A lone tyrosine stood among the phenylalanines and aliphatic side chains of a helical surface on our target, an EARLY FLOWERING 4 domain-containing protein from an orchid. Every structure and every change in binding here was computed, not measured.

The target sequence was: MEAGDTAQMENKVVQTFQKSFVQVQSILDQNRVIIHEINQNHESKIPDNLNRNVGLIKELNNNIRRVVDLYADLSSSFTKSMDSDDGDSGAKKRFRSV

We began with this 93-residue minibinder: MEELEKELKKLKRELRSLKIFRRVMFEGESGGASPKEIKEAFIDVAKMLAKKMIENLEKGLYSFESTEDLIDFLIEEKEKEIKEKEKEIKEAQ

Here is the predicted structure of the unmutated complex.
């Protein structure tokens, strides 16, 4: 087996995780902006602004749930890929009777 | 106690997975880890990241500086947990 084949497999796993990390980072960046807005609304002490914070906090929670789902999906996807690679007889298959 | 030793073994396995992940993902080196070991480490890390985000949600912690910082935080946290577990085992002897 050439070193290039090993590097390609590693690159696929890395690339898959990198894609998810880009999404996670974007979600976390959104939360930083939301947190900043929540703090500004709190400092304003204006009741309408404080009421908007309820919705913003719900958005923070939803965004973290999206991150959880992204990581859980990665784990599930890699587990399936590992089982397929190990149990994939089609690519490594040799004919046998027993 | 057998339970404490099982917990320590799990913590050490998790730390190894985090270090493999950091090396491959952010440093560009396998460090001698096989493709199977790398995939197993990435599965472990994905689970640890999901668990950490659930914990953060429960604590009302809604942001972190970067994904790399989160990995470094997990490594530091795991190293602390291992030291604490080793101390508990030593005191129980």
């Amino acid at each position: 087996m050439e070193a290039g084949d090993t590097a390609q497999m590693e690159n696929k796993v890395v690339q898959t995780f990198q894609k998810s990390f880009v999404q996670v980072q974007s979600i976390l960046d959104q939360n930083r902006v939301i947190i900043h807005e929540i703090n500004q609304n709190h400092e304003s002490k204006i009741p309408d602004n404080l009421n908007r914070n309820v919705g913003l906090i719900k958005e923070l929670n939803n965004n973290i749930r999206r991150v959880v789902d992204l990581y859980a999906d990665l784990s599930s996807s890699f587990t399936k890929s590992m089982d397929s690679d190990d149990g994939d007889s089609g690519a490594k298959k040799r004919f046998r009777s027993v | 106690m057998e339970e404490l030793e099982k917990e320590l073994k799990k913590l050490k396995r998790e730390l190894r997975s985090l270090k493999i992940f950091r090396r491959v993902m952010f440093e560009g080196e396998s460090g001698g880890a096989s493709p199977k070991e790398i995939k197993e480490a990435f599965i472990d890390v994905a689970k640890m990241l999901a668990k950490k985000m659930i914990e953060n949600l429960e604590k009302g912690l809604y942001s972190f500086e970067s994904t790399e910082d989160l990995i470094d935080f997990l490594i530091e946290e795991k190293e602390k947990e291992i030291k604490e577990k080793e101390k508990e085992i030593k005191e129980a002897q």

The binder's first helix met target F17, Q18 and F21. Its second helix made most of the contacts, reaching that tyrosine, target Y71. A loop then touched target N31 and R32, and the third helix met target F21. Each mutant was built on and compared with the best design so far, which I'll call the reference.

Scoring K39S suggested poorer binding to the target. This second-helix lysine had lain against target V13 and M82, hydrogen-bonded to S81 and formed a salt bridge with D85. Serine lacked both its reach and its charge, which may explain why the binder settled differently, with S39 against target F17 and S75 and bonded to the backbone of Y71.

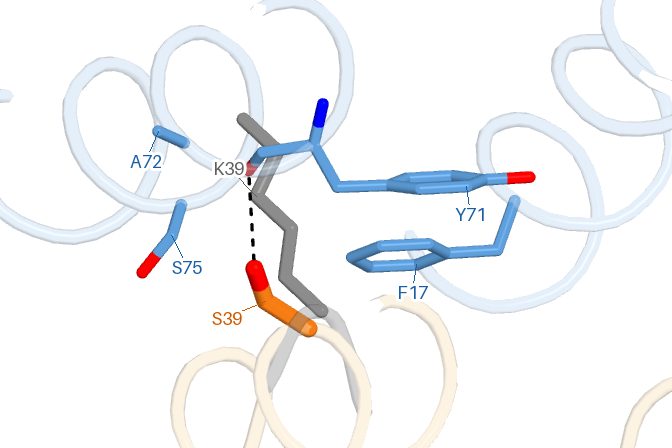
K39S is shown near target F17, Y71 and S75, with the old binder laid onto the new pose, the old side chain gray, the new orange and the target residues blue. In every panel, a dashed line is a polar contact in that particular model; the text goes by what most predictions agree on, which may be fewer bonds.

By the model's reckoning, the K39T mutant was a far weaker binder than the reference. No reliable placement emerged, so there were no new contacts to read. Like serine, threonine was short and neutral, and probably could not replace lysine's reach to target S81 and D85.

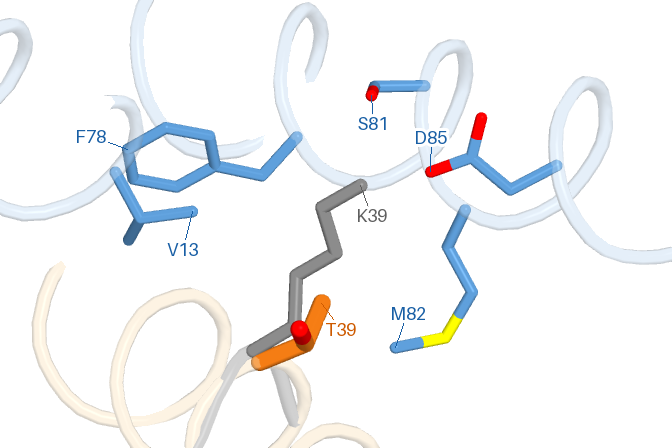
K39T is laid onto the earlier pose beside target V13, S81, M82 and D85.

The modeling suggested that L49A greatly loosened binding. In the second helix, leucine had nestled against three target rings, F17, F21 and Y71. With alanine, the binder's position became uncertain, plausibly because one methyl group left that hydrophobic space unfilled.

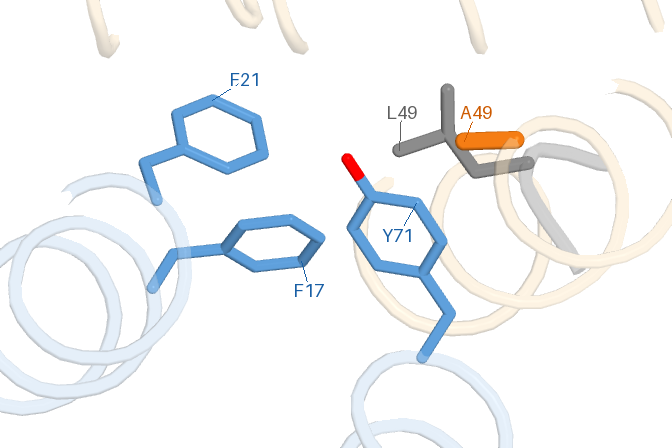
L49A is laid onto the earlier pose among target F17, F21 and Y71.

With M25N, F42V, Y62S and T67F together, the predicted interaction was severely undermined. Binder M25 and F42 had covered the patch around target F17, Y62 had touched target N31, L60 and N61, and T67 had met target F21. No dependable complex emerged. Lost hydrophobic surface was a possible cause, but no single mutation could be blamed.

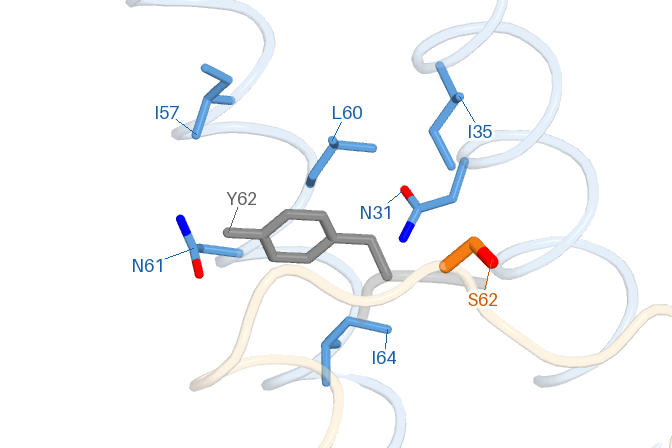
Y62S is laid onto the earlier pose near target N31, L60 and N61.

Scoring I54K suggested better binding, and this mutant became the reference. Lysine kept isoleucine's contact from the second helix to target V68, perhaps using its hydrocarbon stem while its charge faced water. Binder A50 and M53 gained contacts with target A72 and I64, and binder E65 gained a backbone hydrogen bond to target Q25, although F42 lost target F78.

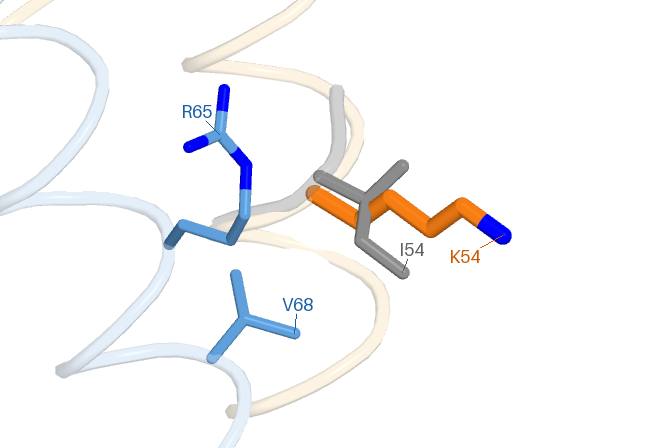
I54K appears beside target R65 and V68.

By the model's reckoning, the T67Q mutant bound more strongly, and it too was carried forward. In the reference, this third-helix threonine had touched target F21 and hydrogen-bonded to Y71. Glutamine did both and also reached target V24, so its length probably helped. Binder F42 recovered target F78 amid other shifts, while E65 lost its new hydrogen bond.

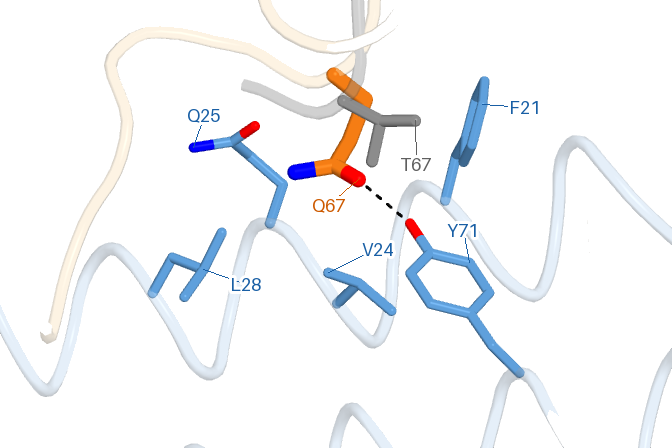
T67Q is shown with target F21, V24 and Y71.

The modeled complex suggested that M25F, I43A, M53F and F64E together tightened binding, giving us a new reference. In the first helix, F25 kept methionine's contacts with target V14, F17, Q18 and F21. Binder A43 gave up target T79 and M82 but kept F78 and made a backbone hydrogen bond to S75. Binder F53 added target L28 to V67 and Y71, and E64 retained the loop's backbone bond to target R32. Binder Q67 also gained hydrogen bonds to target Q25 and the backbone of F21. The rings may have filled the surface better, but the credit belonged to the group.

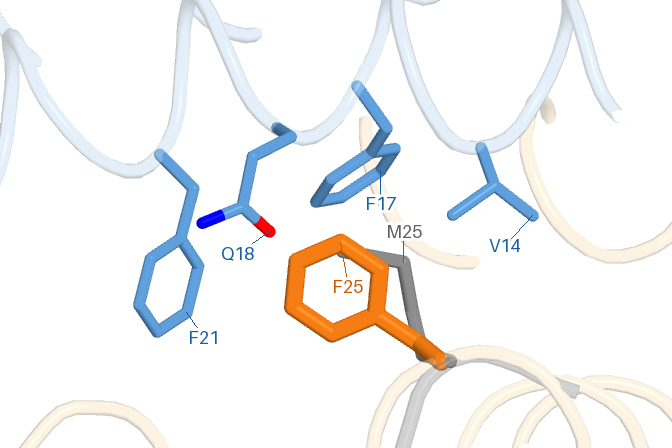
M25F faces target V14, F17, Q18 and F21.

Due to F26V, K39Q, Y62I and Q67V, the computed interaction was badly weakened. Binder F26 had touched target F21, while K39, Y62 and Q67 had supplied hydrogen bonds to target S81, N61 and the patch around Y71, respectively. The mutant could not be placed with confidence. Valine could not make glutamine's side-chain bonds, though that was only one candidate explanation.

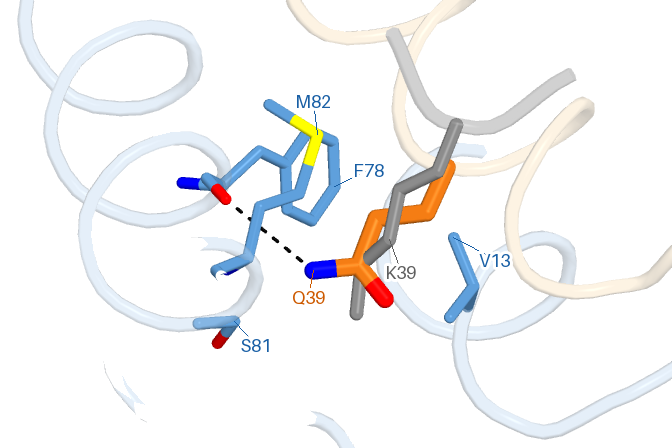
K39Q is drawn with target V13, F78, S81 and M82.

Scoring K39W, A43Q, K47S and Q67L together suggested much poorer binding. Binder K39 and A43 had shared target F78, K47 had only grazed target S75, and Q67 had held its polar network. Again the arrangement was unresolved. Crowding near target F78 and lost hydrogen bonds were both plausible, and could not be separated.

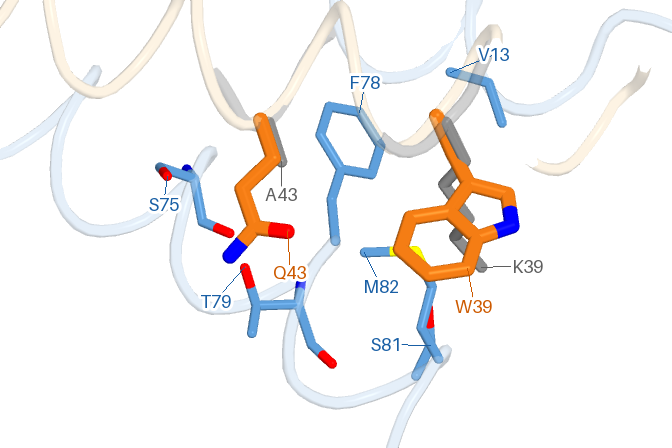
K39W and A43Q are laid onto the earlier pose near target S75, F78, S81 and M82.

By the model's reckoning, the Y62F mutant bound about as well as the reference, which stayed in place. The loop tyrosine had touched target L60 and hydrogen-bonded to N61, whereas phenylalanine leaned on target I35. That new hydrophobic contact may have offset the losses.

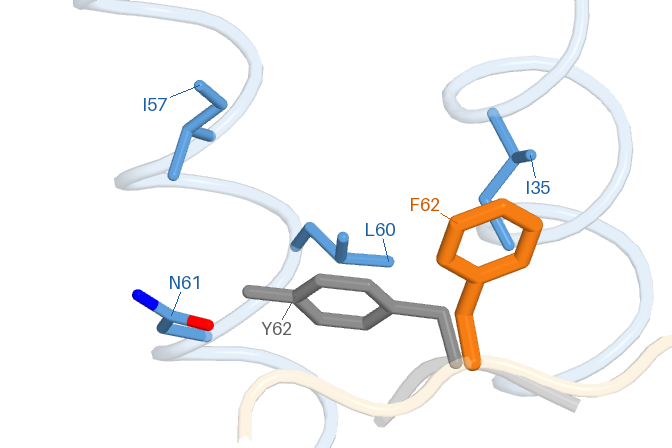
Y62F appears near target I35, L60 and N61.

The modeled complex suggested that V24I left binding essentially unchanged, and it was not kept. This first-helix valine had only brushed target V14, and isoleucine merely brushed E10 and V14. Binder P35 picked up target M9, but the extra methyl group apparently buried little.

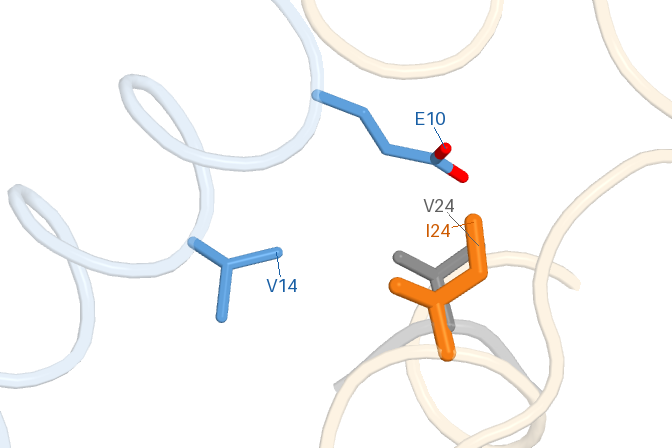
V24I is shown beside target E10 and V14.

With F21I, F42V, L57K and Y62S, the predicted interaction was strongly undermined. Binder I21 still met target F17, and K57 still met target N61 and I64. Binder V42 traded target V14 for L74, while S62 lost target L60 and N61 and scarcely reached I35. Contacts from binder K39 to target V13 and binder E40 to target M82 also vanished. Removing three aromatic rings may have thinned the packing even where contacts survived.

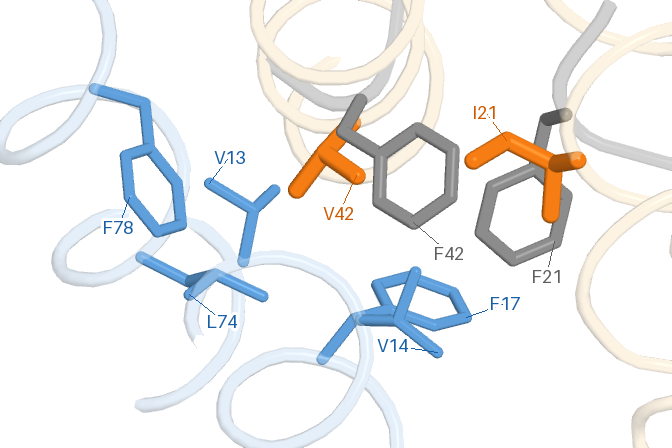
Binder F42V and F21I are drawn with target V13, V14, F17, L74 and F78.

Scoring F42W suggested poorer binding. Tryptophan touched the same target residues as phenylalanine, V13, V14, F17 and F78, so its own contacts did not explain the result. Binder F25 lost target V14, however, hinting that the larger ring disturbed its neighbor, despite contacts gained elsewhere.

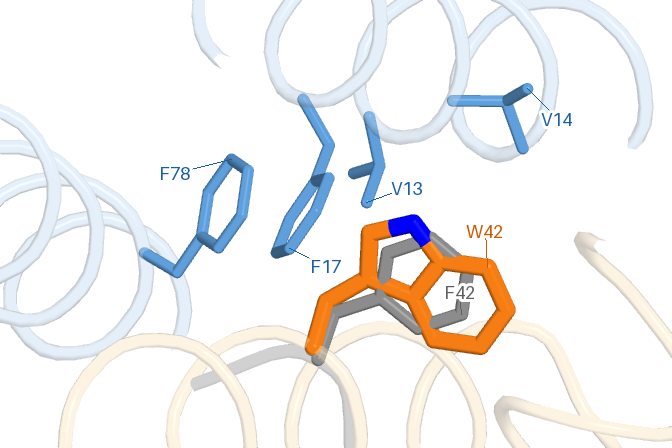
F42W sits among target V13, V14, F17 and F78.

By the model's reckoning, the K54Y mutant was about as good a binder as the reference, so lysine stayed. Both side chains rested on target V68. So had the original isoleucine, which meant that this contact could not explain the earlier gain, and a positive charge seemed unnecessary.

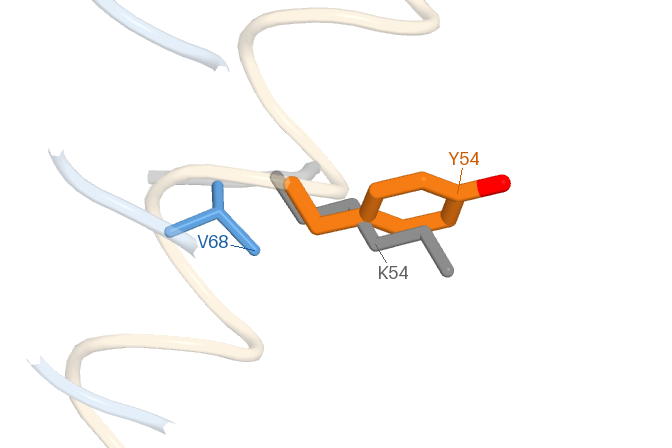
K54Y is shown against target V68.

The modeled complex suggested that F25M, Y62I, E64F and Q67E together loosened binding sharply. Binder M25 lost target F21, I62 found no stable partner, and F64 lost the backbone bond to target R32. Binder E67 kept only its packing against target F21, with none of glutamine's hydrogen bonds. A carboxylate could not donate to a backbone carbonyl as the amide could, but any of these losses might have contributed.

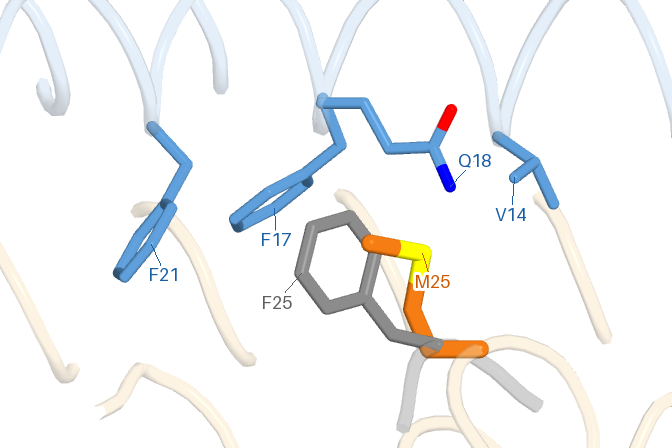
F25M faces target V14, F17, Q18 and F21.

With L57Q, the computed interaction was largely undisturbed, and leucine was retained. This second-helix residue had lain against target N61 and I64. Glutamine kept target I64 and hydrogen-bonded to both the side chain and backbone of N61, perhaps just repaying the cost of taking an amide out of water.

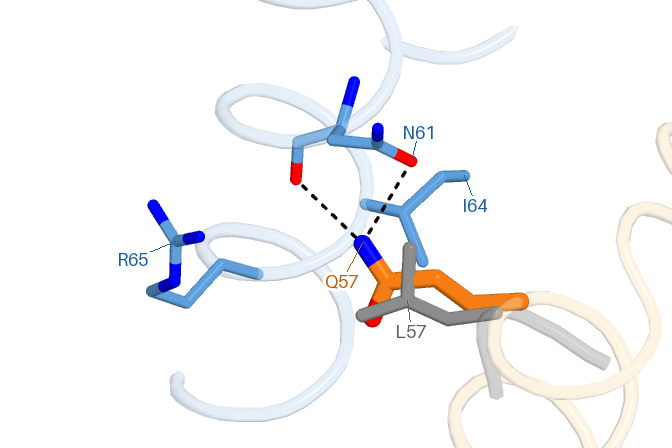
L57Q appears beside target N61, I64 and R65.

Scoring Q67I suggested weaker binding. Isoleucine still touched target F21 and L28, but lost V24 and the hydrogen bonds to Q25, Y71 and the F21 backbone. Hydrophobic contact alone apparently could not replace them.

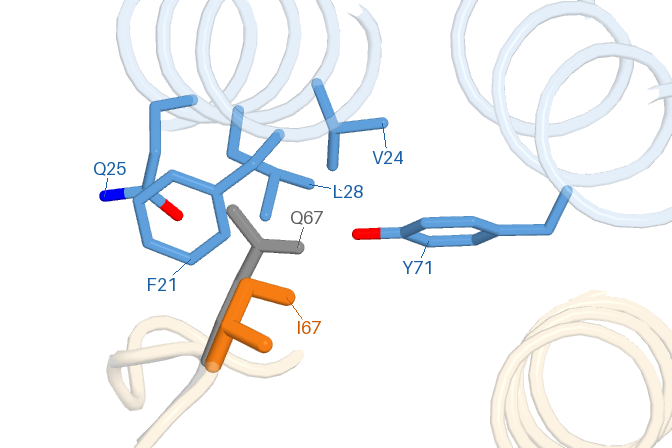
Q67I is drawn with target F21, V24, Q25, L28 and Y71.

By the model's reckoning, the Q67Y mutant was a weaker binder than the reference. Its ring lay against target F21, V24, Q25 and Y71 but reproduced none of glutamine's hydrogen bonds. New contacts from binder L49 and Y62 did not compensate, suggesting that a well-placed amide mattered more than bulk.

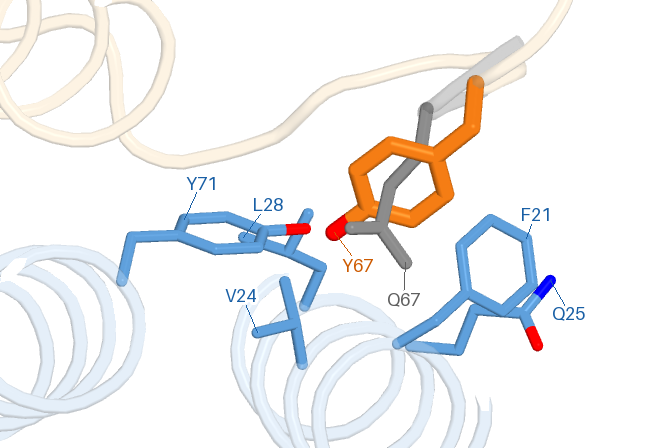
Q67Y is shown among target F21, V24, Q25, L28 and Y71.

The best design overall therefore carried M25F, I43A, M53F, I54K, F64E and T67Q. It was predicted to bind far better than the start, with a confidently modeled interface.

Its sequence was: MEELEKELKKLKRELRSLKIFRRVFFEGESGGASPKEIKEAFADVAKMLAKKFKENLEKGLYSEESQEDLIDFLIEEKEKEIKEKEKEIKEAQ

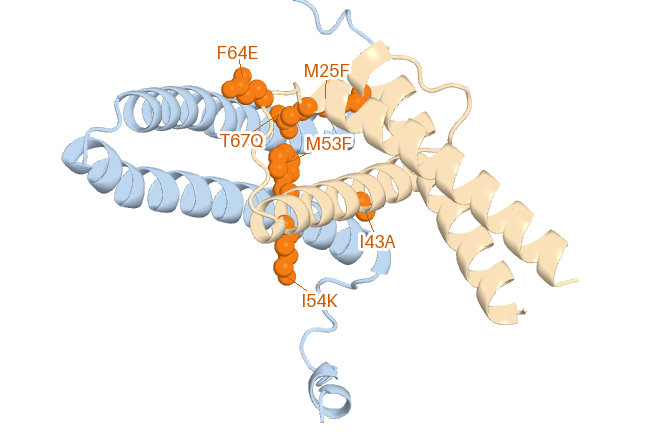
The whole final complex shows the target in pale blue and the binder in pale orange, with side chains that differ from the start as orange spheres.

So what did this target want? The predictions favored hydrophobic cover for its aromatic residues, with leucine rather than alanine at binder position 49 and phenylalanine rather than tryptophan at 42. Phenylalanines at 25 and 53, alanine at 43 and glutamate at 64 were favored as a group. Two long polar side chains complemented that core: lysine at binder 39, reaching target S81, and glutamine at 67, bonding to target Q25, Y71 and the F21 backbone.

Other binder positions allowed more freedom. Lysine improved on isoleucine at 54, with tyrosine doing about as well, while 24 accepted isoleucine, 57 glutamine and 62 phenylalanine. Every mutant without a ring at 62 fared much worse, though always alongside other mutations. The clearest things to avoid, by these predictions, were shortening 39, hollowing out 49, enlarging 42 and giving up the amide at 67.